Interviewer: The target is the bacterial transcription elongation factor GreA: MTREPVRMTRQGKERLEEQLQYLKTTRREQISEYMGKAIEDGDLRESAAYDEARMQQSENEAKIAEIEAQLERAQIMKDEEIDTSAVGVGARVIVEDAQNKQRTLEIVGSFEVDVLKGKISDASPMGQALLGKRPGESAVWPGPKGNVSLKVISVEYP

The starting design is a 72-residue minibinder: SEYELVSFETVRKKLADLYKDPKKAERVARIIKRFYKKKGGRVTRKDLQEEMQRLNRYGIIPAEVIIEFFDN

Predicted starting complex, target first:
């Protein structure tokens, strides 16, 4: 398994390289800053914020290692193998929740995230669950109240 | 309405509804309470939106929680 190629688009490889750079630089600094602010405040609850930041640091390093492993084995797909009817980075996706409420999402890189404008990280559990889905399929991922489900209604690339 | 103040009690109650585990909801609430403390308790809806998006970038609050929190 560790010797098998990881097939991806050229755009997908570039996205992984950008994500890797973000995680190794900007994200590390964000986590360090968060830890530093938690310590400086001297708040009785500073340990909770500090512990959370340490967990994020561990997760960040693990994600870095995973992306590096994928990039080492990357194999670029031919253009005719790419399926633009499926959710990918840059897609405008209409989804429907369990209450039949529709909303428009855009899958973006971590530096472009704006949750309240519907710009969702491709690295988040929500973004990962949506990647590769087609109209009529559902994205399911674990959330704070149990599994969350969104049905993909349409996928467009503007 | 983006300039309207949002009480910390409103945040605490909404988070409790958005998390199955009340201990996890309380940990997130404690992190946000520190933000309230730094603002002198005067937090607008816009301030809260910006802070929650910052916490999402840190991986502390998932996107679906933020979306539901500000839904209506």

Where does it sit?

Designer: Its third and fourth helices meet the target's hydrophobic V115 and L116, while neighboring residues reach the target's W141, P144 and basic K101 and R103. Every structure here is modelled, and each effect on binding is predicted from those models rather than measured. Each step mutates the template, the best design so far.

Interviewer: What does Q49R+A63P do, in helices 3 and 4?

Designer: It ranks worse. Binder Q49 rests on target L116 and binder A63 on target V115, but the variant cannot be placed reliably. Proline may disturb the helix, though either mutation could be responsible.

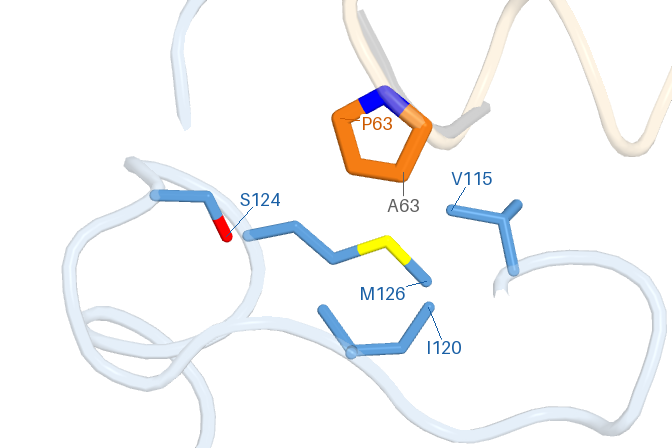
A63P near target V115, I120 and M126, with the old side chain gray, the new one orange and target residues blue. Here and below, any dashes link polar atoms that lie close in one sampled model; the text follows the consensus of the predictions, so the two can differ.

Interviewer: And N56K, in helix 3?

Designer: Computed binding goes down sharply. The asparagine only grazes target V113 and V115, and lysine leaves no dependable pose. A long, charged side chain probably fits poorly beside those valines.

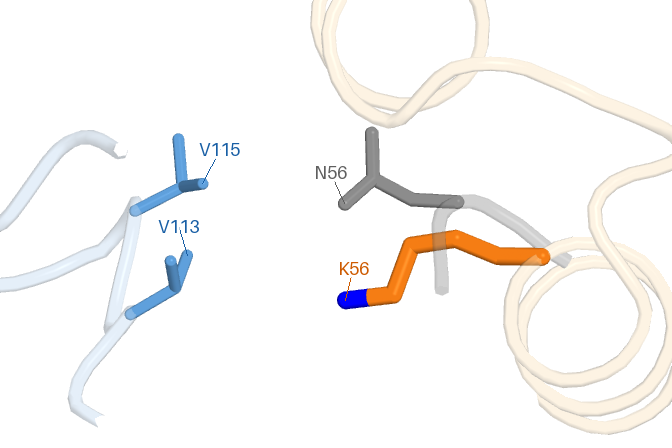
N56K with target V113 and V115.

Interviewer: What about R27F+G59W, in helix 2 and a loop?

Designer: The ranking holds about level. Binder position 27 trades a salt bridge with target E52 for packing on target Y34 and A49. Position 59 trades a backbone hydrogen bond to target Q56 for contact with target R27 and A123. The binder shifts, perhaps balancing gains against losses, and the template stays.

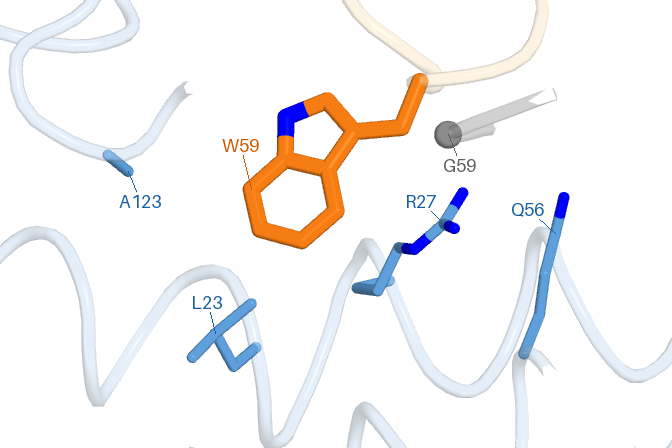
G59W with target R27, Q56 and A123.

Interviewer: How does L18D+E64V fare, in helices 1 and 4?

Designer: It is a predicted loss. Binder L18 brushes target P144 and K145, while binder E64 hydrogen-bonds to target W141 and lies against it and P144. The variant's placement is uncertain. Valine cannot make that side-chain bond, but the aspartate may also matter.

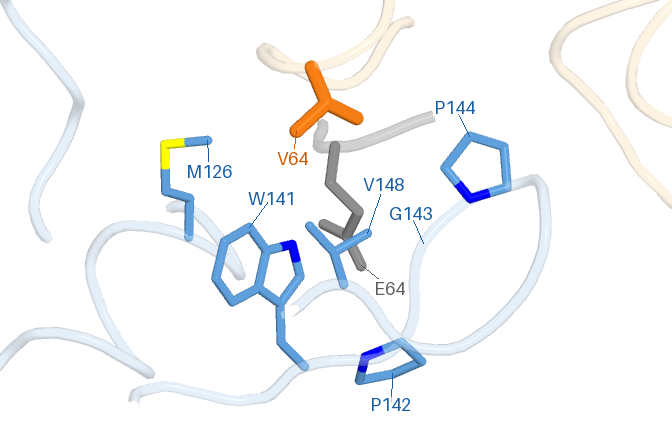
E64V with target W141, P144 and V148.

Interviewer: And A63L alone?

Designer: It ranks far worse. Alanine's methyl group sits against target V115, and leucine gives no convincing pose. Together with the proline variant, this suggests little spare room.

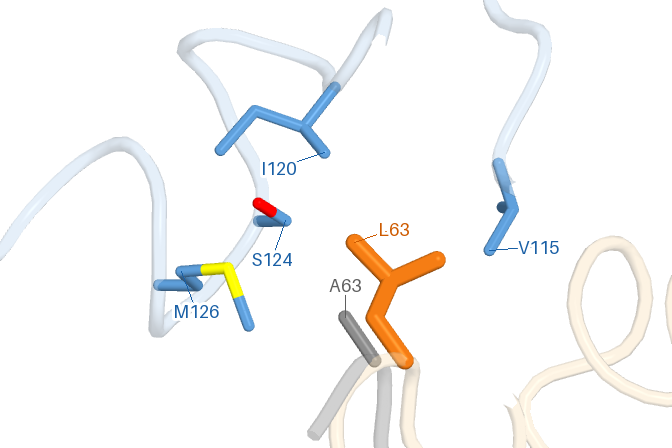
A63L with target V115, I120 and M126.

Interviewer: What does R30Y do in helix 2?

Designer: Computed binding is essentially unchanged. Arginine has no stable target contact, whereas tyrosine leans on target R45. That added contact brings no evident benefit, and the mutation is not kept.

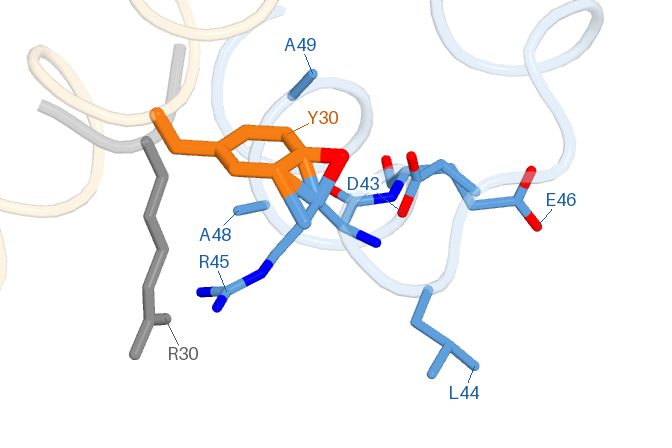
R30Y with target R45 and its neighbors.

Interviewer: And I67F, in helix 4?

Designer: It is predicted to strengthen binding. Isoleucine touches target R103 and V115. Phenylalanine keeps both and reaches target L105 and M126, while binder A63 also gains contact with M126. The larger ring seems to fill this hydrophobic patch more fully. I67F enters the template.

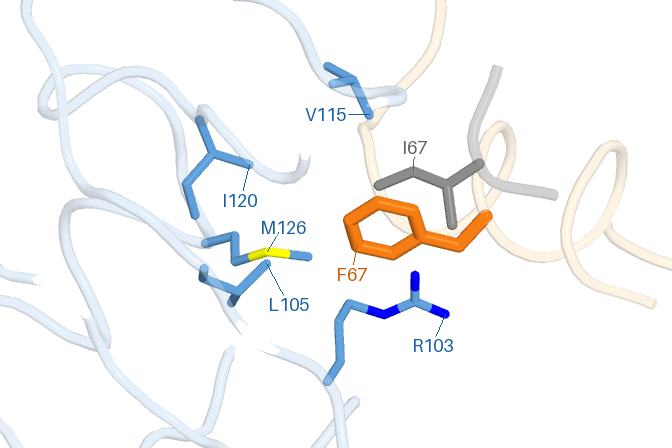
I67F with target R103, L105, V115 and M126.

Interviewer: What about K20I+Q49V, in the first loop and helix 3?

Designer: The pair is expected to hurt. Binder position 20 keeps its backbone hydrogen bond with target P144 and its contact with target K145, and position 49 still meets target L116. The contacts don't explain the loss.

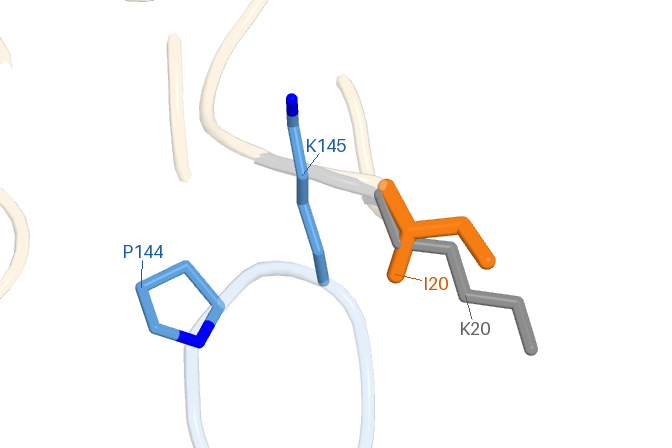
K20I with target P144 and K145, the old binder overlaid on the new pose.

Interviewer: And K20Q+P62F, both in loops?

Designer: That is a large predicted loss. Binder K20 and P62 both engage target P144 in the template, but the variant has no reliable placement. Proline's compact, rigid ring may shape the approach to helix 4, though its role isn't isolated.

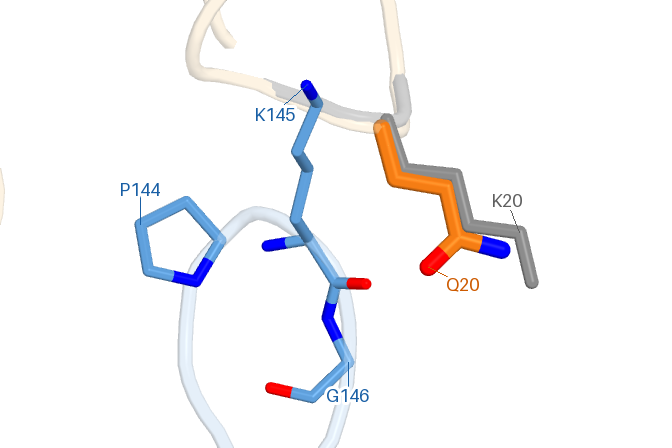
K20Q with target P144 and K145, the variant overlaid on the earlier pose.

Interviewer: How about Q53L+P62L?

Designer: Computed binding goes far down. Binder Q53, in helix 3, hydrogen-bonds to target D114 and the backbone of V115 and L116. Leucine's side chain cannot do that, and the proline against target P144 is gone too. No trustworthy pose emerges.

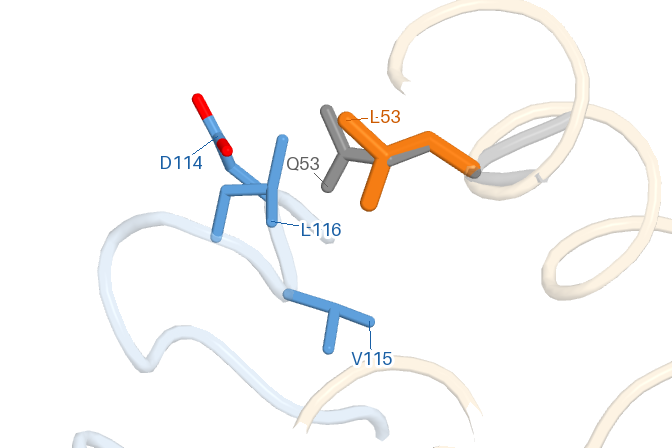
Q53L with target D114, V115 and L116, the variant overlaid on the earlier pose.

Interviewer: And Q53L+P62Y?

Designer: It also ranks far worse, with its placement unresolved. The same polar side chain and proline are removed, and tyrosine offers no rescue. The cost can't be divided between the two positions.

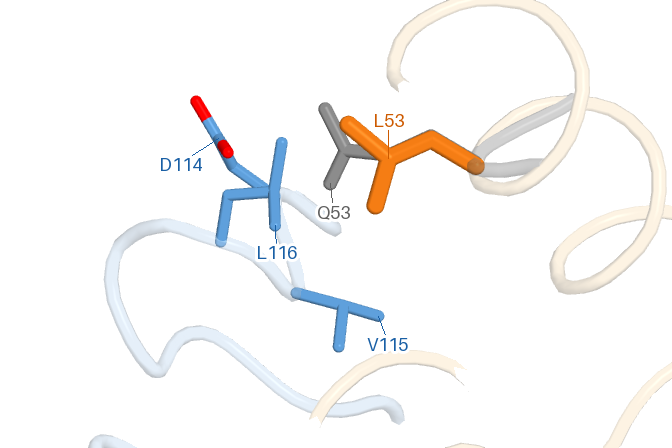
Q53L beside target D114, V115 and L116, with this variant set on the earlier pose.

Interviewer: What does Q49E do alone?

Designer: It is predicted to weaken binding. Glutamate rests on target L116 just as glutamine does. A charge beside leucine could be costly, but the contacts show no clear cause.

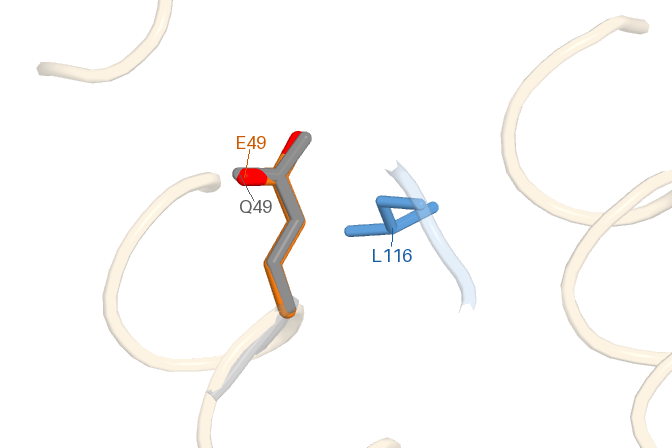
Q49E with target L116, the old binder overlaid on the new pose.

Interviewer: And L18M+K20E?

Designer: It ranks about the same, so the template stands. Methionine, like leucine, only skims target P144 and K145. Binder position 20 keeps its contacts despite the charge reversal, as suits a hydrogen bond made through the backbone. Binder V65 loses touch with target P144.

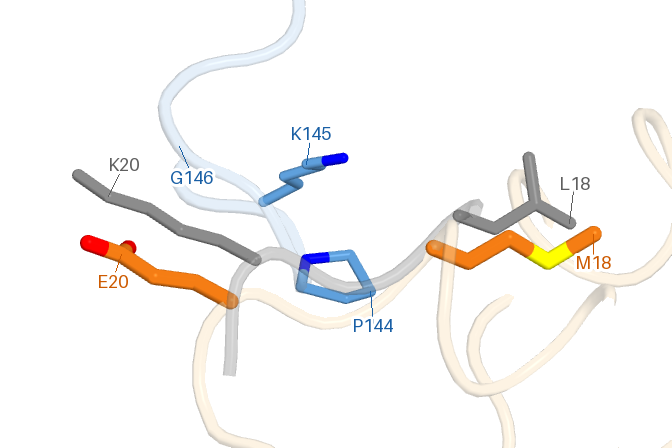
L18M+K20E with target P144 and K145.

Interviewer: What about Q49E+Q53N?

Designer: Computed binding goes up. Binder E49 stays on target L116. The shorter N53 keeps hydrogen bonds to target D114 and the V115 backbone, lets go of L116 and settles against D114. Elsewhere, binder E64 gains target V148, and binder K20 loses target K145. Since Q49E alone ranks worse, the credit points to Q53N, at least alongside E49, perhaps because a shorter amide fits more snugly. Both mutations join the template.

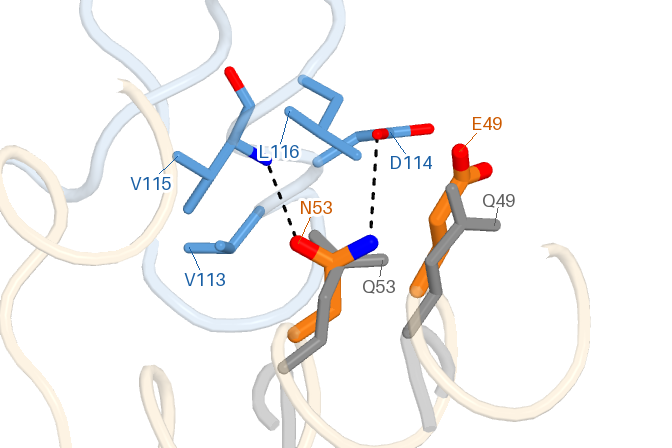
Q49E+Q53N with target D114, V115 and L116.

Interviewer: And L18E+N53S?

Designer: It ranks worse. Binder E18 forms a salt bridge with target K145, but S53 loses asparagine's hydrogen bonds and scarcely reaches target L116. The pose moves and adds contacts, including a salt bridge from binder R34 to target D41. These apparently don't compensate for a serine that may be too short.

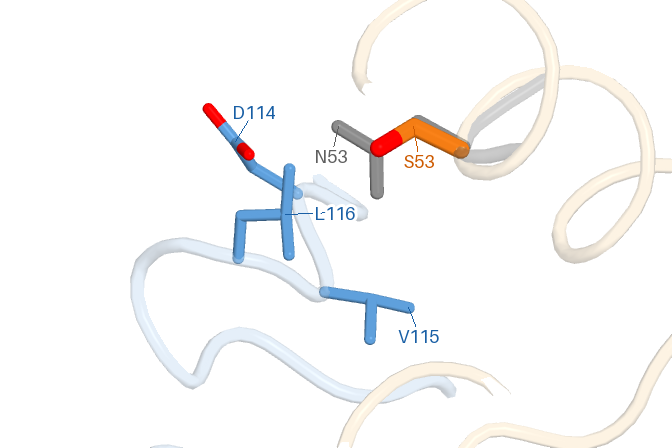
N53S with target D114, V115 and L116, the old binder overlaid on the new pose.

Interviewer: What happens with N53Q+F67I?

Designer: The predicted loss is large. Glutamine still hydrogen-bonds to target D114 and V115, but isoleucine misses target L105. Binder R57, A63 and E64 also lose target V113, M126 and V148, respectively. Restoring both original residues seems to loosen the wider fit.

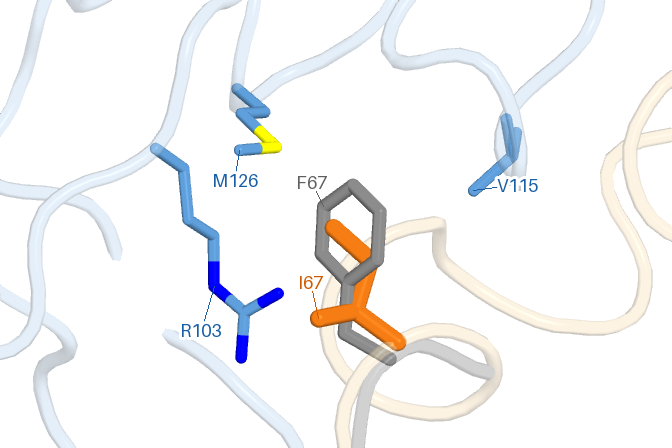
F67I with target R103, V115 and M126, the old binder overlaid on the new pose.

Interviewer: And K24Q+Y58A, in helices 2 and 3?

Designer: That is a predicted gain, and both are carried forward. Binder position 24 has no lasting target contact before or after. In the template, binder Y58 lies against target E59 and hydrogen-bonds to it, while alanine has no steady partner. The contacts don't account for the gain, and neither mutation can take sole credit.

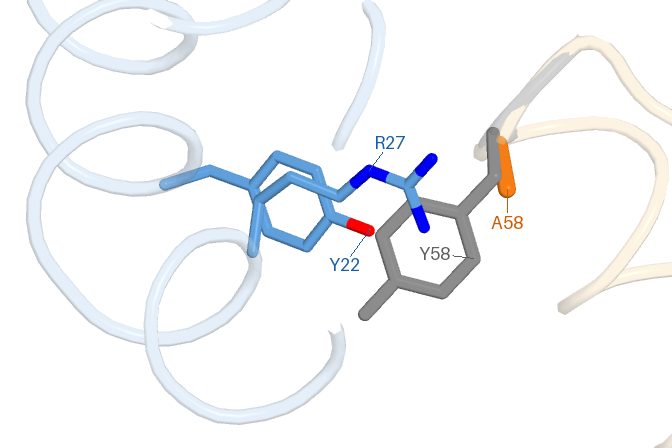
Y58A with target Y22 and R27, the old binder overlaid on the new pose.

Interviewer: Which design is best overall?

Designer: The one carrying K24Q+Q49E+Q53N+Y58A+I67F, which ranks far better than the start and has a confidently predicted interface.

Its sequence is: SEYELVSFETVRKKLADLYKDPKQAERVARIIKRFYKKKGGRVTRKDLEEEMNRLNRAGIIPAEVIFEFFDN

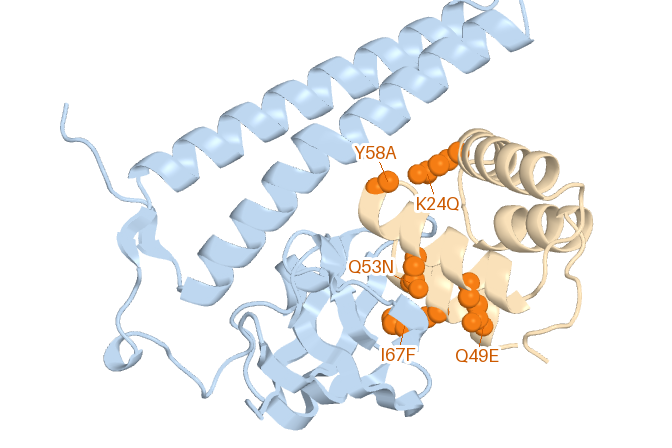
The final complex, with the target pale blue, the binder pale orange and side chains that differ from the start as orange spheres.

Interviewer: So what does this target want from a binder?

Designer: The predictions favor hydrophobic packing from helix 4: phenylalanine at binder position 67 against target L105, V115 and M126, a small alanine at 63, and binder I66 and F70 over target L116. Beside that core, they favor asparagine at 53, bonded to target D114 and the V115 backbone.

The best design also keeps binder E64 bonded to target W141, binder D71 paired with target K101 and R103, and binder P62 and the backbone at 20 against target P144, although none is tested alone.

The predictions argue against leucine at 63 and lysine at 56 and, less directly, against losing the amide at 53 or the proline at 62. Extra aromatic contacts from helix 2 show no evident advantage, so a close fit around target V115 appears to matter more than a wider footprint.